User: What chemical problem does this site pose? The target is the SLT domain of a Bradyrhizobium soluble lytic transglycosylase.

Target sequence: MKRLISALAAASVIATTMPAFAGSGLHELINSAADQHGLAPSLVHAVIRVESNYNCRLTGRAGERGIMQVKPATARSVGVTGDLYDCSTGLRAGLRYLRIAISRGGVGCAGISLYQRGVYGRPVCTAYGRKVLRAANLRSSGAAETGRQPEQPRLHSTPR

Starting minibinder: MSELSEEAFQALLEAFREEFLESAESSESEERRRRFAVGMLIALTALEAVKSGEIKSKEQVEEMVEAFLEMVREYKEEQQ

Model: The site mixes greasy side chains and an exposed tyrosine with many arginines, so a binder must cover nonpolar surface while accommodating positive charge. All structures and binding effects here are computed, not measured.

User: What about swapping the binder's Met64His and Phe68Tyr? Met64 rests on target Val78 and Gly79, while Phe68 grazes target Tyr120.

Model: The pair is predicted to be very harmful. His64 hydrogen-bonds to the target backbone, but binder Met71 leaves target Val119 and Tyr120. The new bonds may not repay that lost packing.

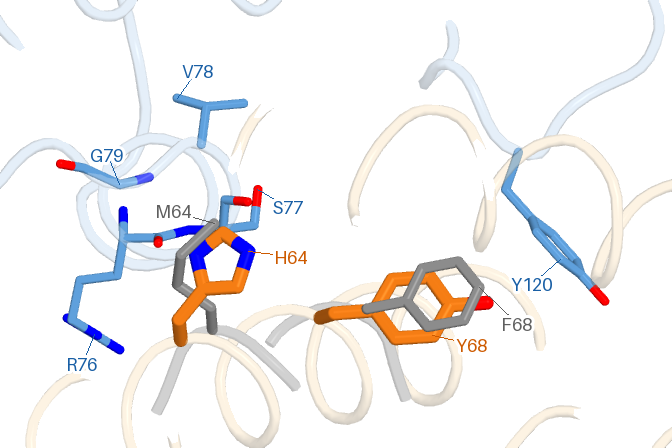
Met64His and Phe68Tyr near target Arg76 to Gly79 and Tyr120, with old side chains gray, new ones orange and target residues blue. Each close-up shows one of several predicted models, with close polar atoms joined by dashes; only those that persist from model to model count as bonds in the text.

User: And Phe68Tyr with Thr45Ile? Thr45, in the binder's second helix, touches target Val78 and Arg96.

Model: This candidate is predicted to be helpful and becomes the current lead. Ile45 and binder Ile42 both reach target Ile100, while Tyr68 only brushes target Ser77. Replacing a hydroxyl with hydrocarbon plausibly suits this greasy patch, though neither swap is isolated.

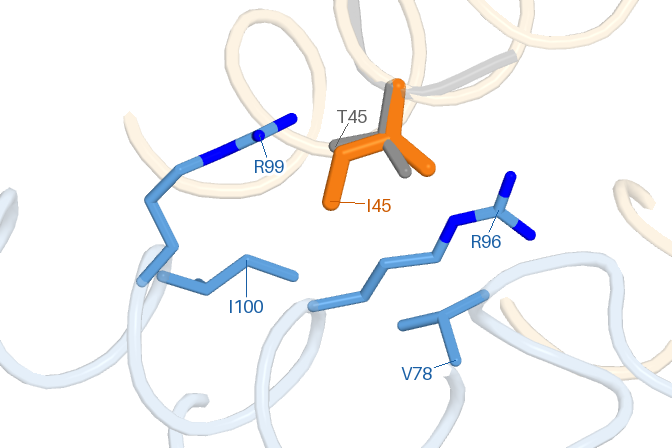
Thr45Ile, overlaid, with target Val78, Arg96, Arg99 and Ile100.

User: Ala49Asp, Met71Thr and Glu78Ser? Ala49 skims target Arg96, Met71 covers target Val119 and Tyr120, and Glu78 has no steady partner.

Model: These are predicted to be harmless, about level with the current lead, which stays. In a shifted pose, Asp49 forms salt bridges with target Arg92 and Arg96, and Thr71 hydrogen-bonds to Tyr120. Lost packing on target Ile100 may offset these gains.

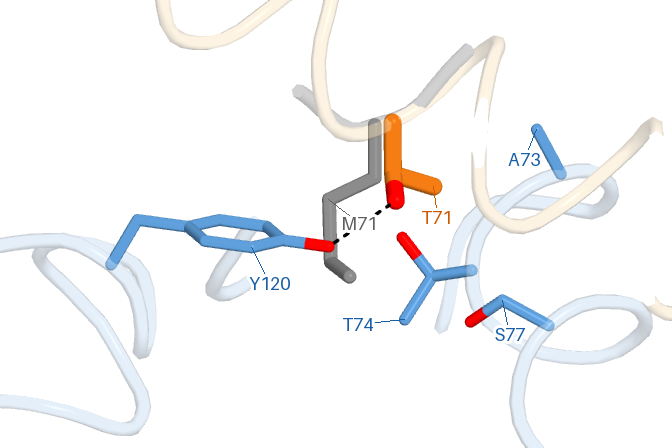
Met71Thr, overlaid, with target Ala73, Ser77 and Tyr120.

User: Met64His with Ala67Gly? Both old residues, in the third helix, lie against the target's Arg76 to Gly79 stretch.

Model: Together they are predicted to be very harmful. Gly67 scarcely reaches the target, and packing on Tyr120 thins. Glycine removes a methyl group and may loosen the helix.

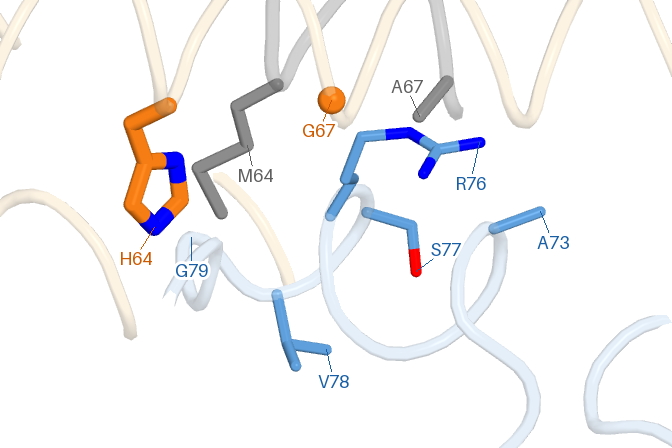
Met64His and Ala67Gly beside target Arg76 to Gly79.

User: Arg35Ile, Val38Leu and Glu48Met? Arg35 and Val38 touch target Tyr120, Val38 also meets target Arg104 and Val119, and Glu48 pairs with target Arg99.

Model: The set is predicted to be severely harmful, with no reliable pose. Methionine cannot keep the salt bridge, and leucine may crowd its site.

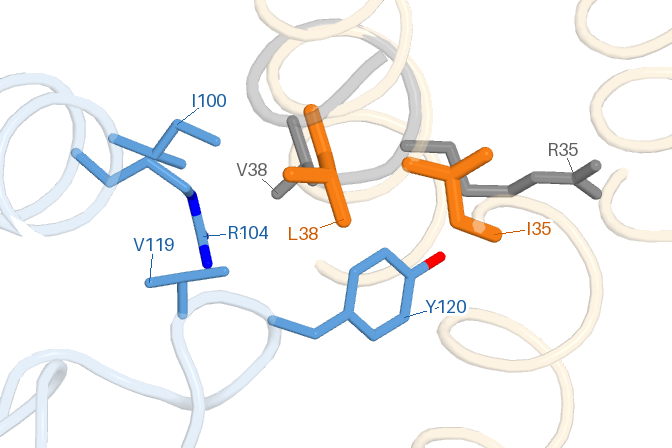
Val38Leu and Arg35Ile near target Arg104, Val119 and Tyr120.

User: Glu30Ala, Tyr75Met and Glu77Asp? Glu30 grazes target Arg122, Tyr75 lies on target Tyr120 and Gly121, and Glu77 makes no lasting contact.

Model: This combination is predicted to be very harmful. Met75 keeps Tyr120 but loses Gly121. Losing the ring or the charge near Arg122 may matter, though the contact changes seem small for such a drop.

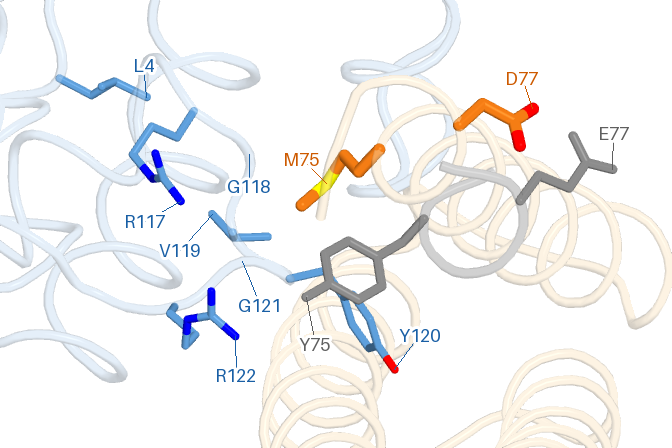
Tyr75Met and Glu77Asp with the target's Val119 to Arg122 loop.

User: Phe9Ala with Ala67Gly? Phe9, in the first helix, has no steady target contact, and Ala67 sits on target Arg76 and Ser77.

Model: They are predicted to be harmful. Gly67 makes only glancing contact, and packing on target Ile100 and Ser77 thins. Either truncation could also destabilize the binder's fold.

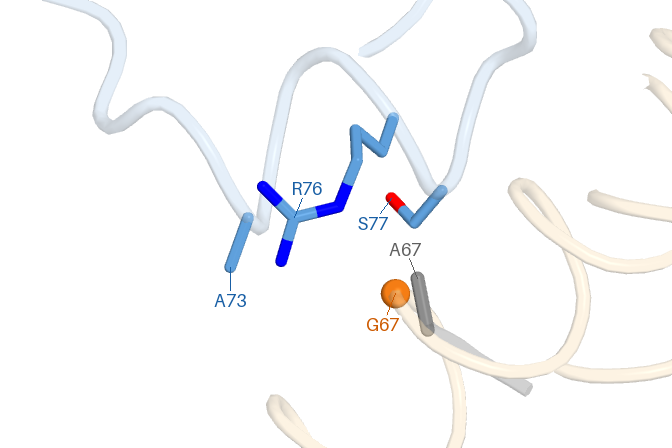
Ala67Gly beside target Ala73, Arg76 and Ser77.

User: Leu41Met with Met64His? Leu41 touches target Ile100 and Ser103, and Met64 spans target Ser77 to Gly79.

Model: This pairing is predicted to be strongly harmful. Met41 adds target Arg99, while His64 bonds to backbone but packs only on Val78. In this setting, histidine may not replace methionine's nonpolar coverage.

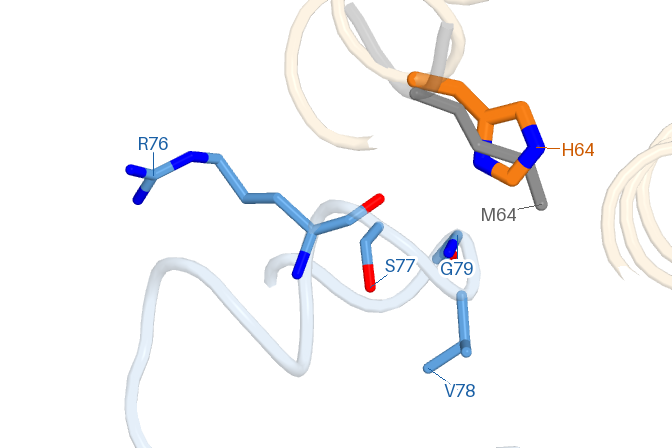
Met64His against target Arg76 to Gly79.

User: Glu31Lys, Leu41Ile and Glu54Tyr? Glu31 hydrogen-bonds to target Tyr120, Leu41 meets target Ile100 and Ser103, and the loop residue Glu54 pairs with target Arg92 and Arg96.

Model: The trio is predicted to be very harmful, and its placement is uncertain. Removing acids and adding lysine probably suits this positive surface poorly.

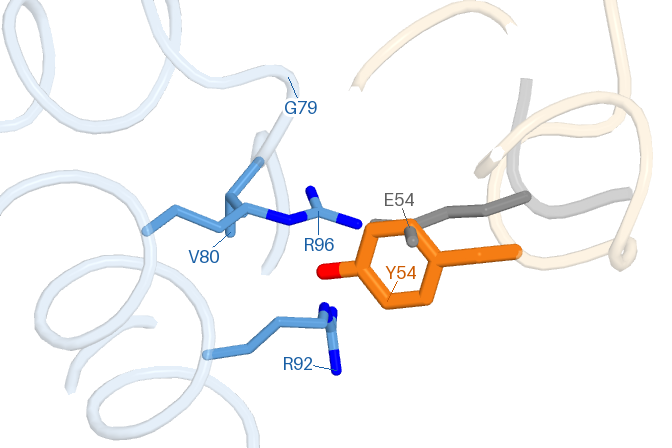
Glu54Tyr, superposed on the earlier pose, near target Arg92 and Arg96.

User: Ala46Leu, Met64His and Met71Thr? Ala46 has no steady partner, Met64 covers target Ser77 to Gly79, and Met71 lies on target Val119 and Tyr120.

Model: This candidate is predicted to be helpful and takes over as the current lead. Leu46 reaches target Val78, His64 bonds to target Arg76's backbone, and Thr71 bonds to Tyr120. Leucine may cover the surface methionine vacates, letting histidine's bond pay off, but no swap earns the credit alone.

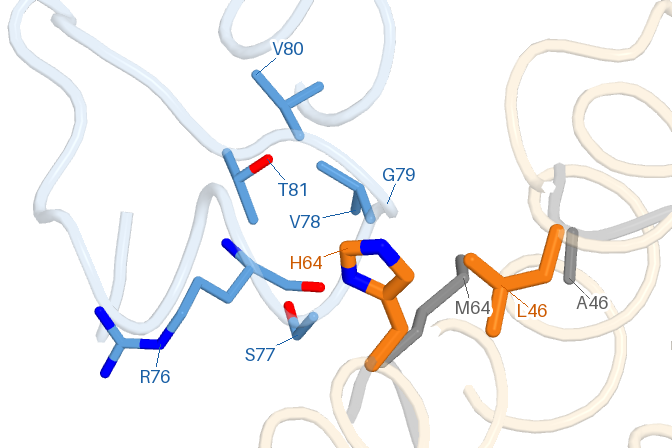
Met64His and Ala46Leu, overlaid, along target Arg76 to Thr81.

User: Glu48Tyr, Glu63Ala and Ala67Gln? Glu48 pairs with target Arg99, Glu63 lacks a steady partner, and Ala67 nestles against target Arg76 and Ser77.

Model: These are predicted to be very harmful, leaving no trustworthy pose. Tyrosine forfeits the charge pair, and glutamine may be too large for alanine's spot.

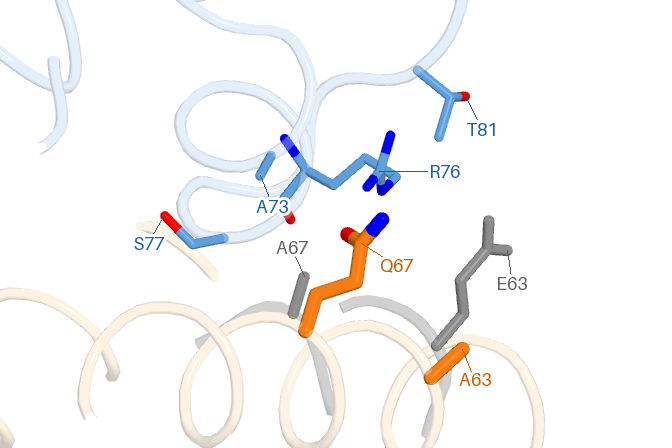
Ala67Gln and Glu63Ala, superposed on the earlier pose, near target Arg76 and Ser77.

User: Glu30Leu, Glu48Gln and Tyr68Arg? The glutamates now pair with target Arg122 and Arg99, respectively, and Tyr68 skims target Ser77 and Tyr120.

Model: The change is predicted to be severely harmful, with no dependable arrangement. Every swap makes the binder more positive, which likely works against the target's arginines.

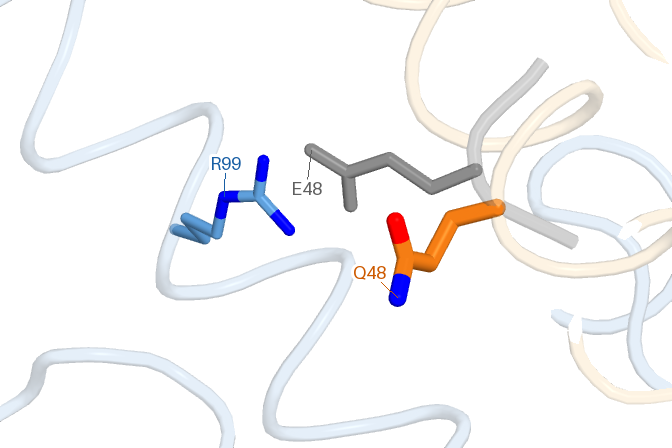
Glu48Gln, superposed on the earlier pose, beside target Arg99.

User: Leu21His with Glu54Lys? Leu21 makes no lasting target contact, and Glu54 bridges target Arg92 and Arg96.

Model: The pair is predicted to be very harmful, and no clear pose emerges. Lysine presumably turns attraction into repulsion, though His21 could also disturb the fold.

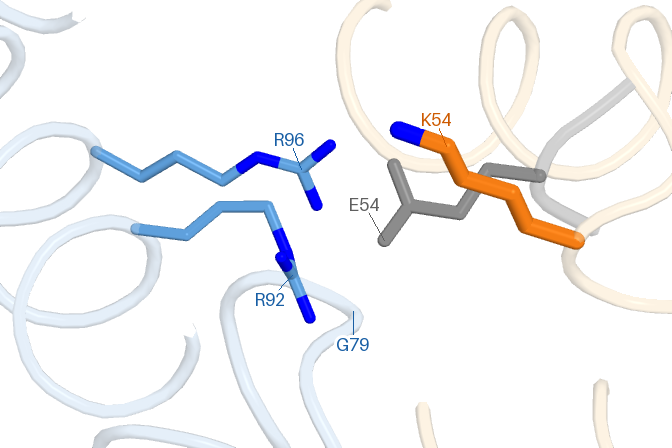
Glu54Lys near target Arg92 and Arg96.

User: Arg34Asn, Val38Leu and Tyr68Glu? Arg34 lies against target Arg104 and Arg122 and bonds to target Tyr120's backbone, Val38 touches target Val119 and Tyr120, and Tyr68 grazes the surface.

Model: Despite relieving like charges, this is predicted to be very harmful, with the pose unresolved. Asparagine may be too short for the backbone bond, or leucine too bulky.

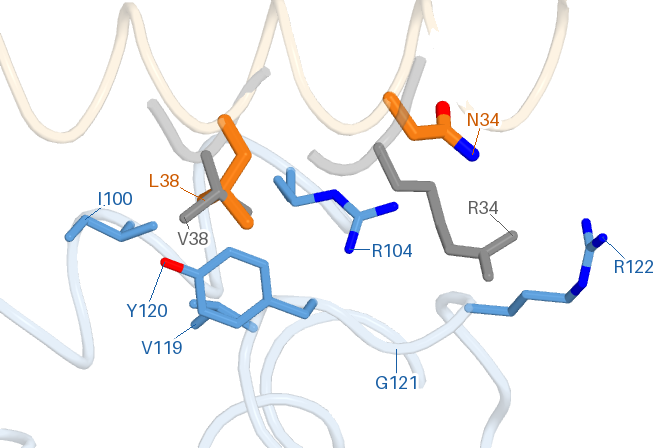
Val38Leu and Arg34Asn near target Arg104 and Val119 to Arg122.

User: Val38Gln, Leu44Met and Glu48Asp? Val38 sits on target Val119 and Tyr120, Leu44 has no steady partner, and Glu48 pairs with target Arg99.

Model: Together they are predicted to be strongly harmful. Gln38 bonds to Tyr120's backbone but leaves Val119, and Thr71 loses its hydrogen bond. Asp48 loses Arg99 despite keeping its charge, suggesting that reach matters too.

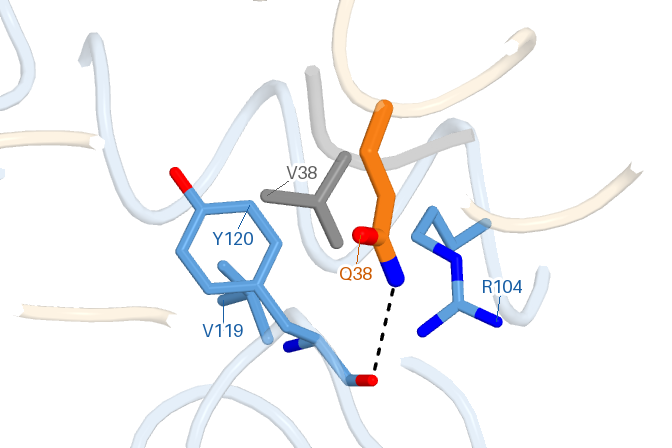
Val38Gln beside target Arg104, Val119 and Tyr120.

User: Leu21Met, His64Tyr and Tyr75Trp? Leu21 lacks steady target contact, His64 bonds to target Arg76's backbone and touches Gly79, and Tyr75 rests on target Tyr120.

Model: This candidate is predicted to be very harmful. Trp75 keeps Tyr120, and Tyr64 reaches target Thr81 but loses the backbone bond. Binder Glu30 also releases target Arg122, so the larger rings may disturb the fit.

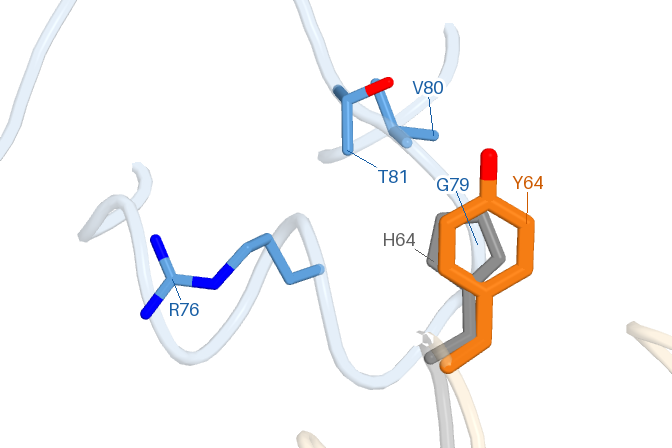
His64Tyr near target Arg76, Gly79 and Thr81.

User: Which design comes out best, and what does this target want?

Model: The current lead, carrying Thr45Ile, Ala46Leu, Met64His, Phe68Tyr and Met71Thr, has a confidently modelled interface and is predicted to bind far better than the start.

Final sequence: MSELSEEAFQALLEAFREEFLESAESSESEERRRRFAVGMLIALILLEAVKSGEIKSKEQVEEHVEAYLETVREYKEEQQ

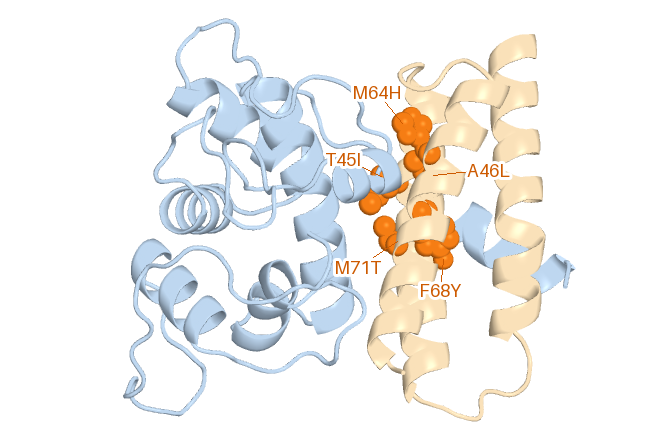
The final complex, with the target pale blue, the binder pale orange and changed side chains as orange spheres.

The predictions favor a nonpolar center, with binder Leu41, Ile42, Ile45 and Leu46 covering target Ile100 and Val78. Around it, they favor glutamates at binder positions 30, 48 and 54, facing target Arg122, Arg99 and the Arg92/Arg96 pair. Target Tyr120 is held by binder Val38, Arg35, Val72 and Tyr75, with hydrogen bonds from Arg34 and Thr71. Binder Ala67 fits against target Arg76 and Ser77, while His64 is favored only alongside Leu46 and Thr71.

Since the swaps come in groups, individual preferences remain inferences. The predictions argue against removing, shortening or reversing those glutamates, enlarging Val38, replacing Tyr75, or putting glycine or a larger residue at binder position 67.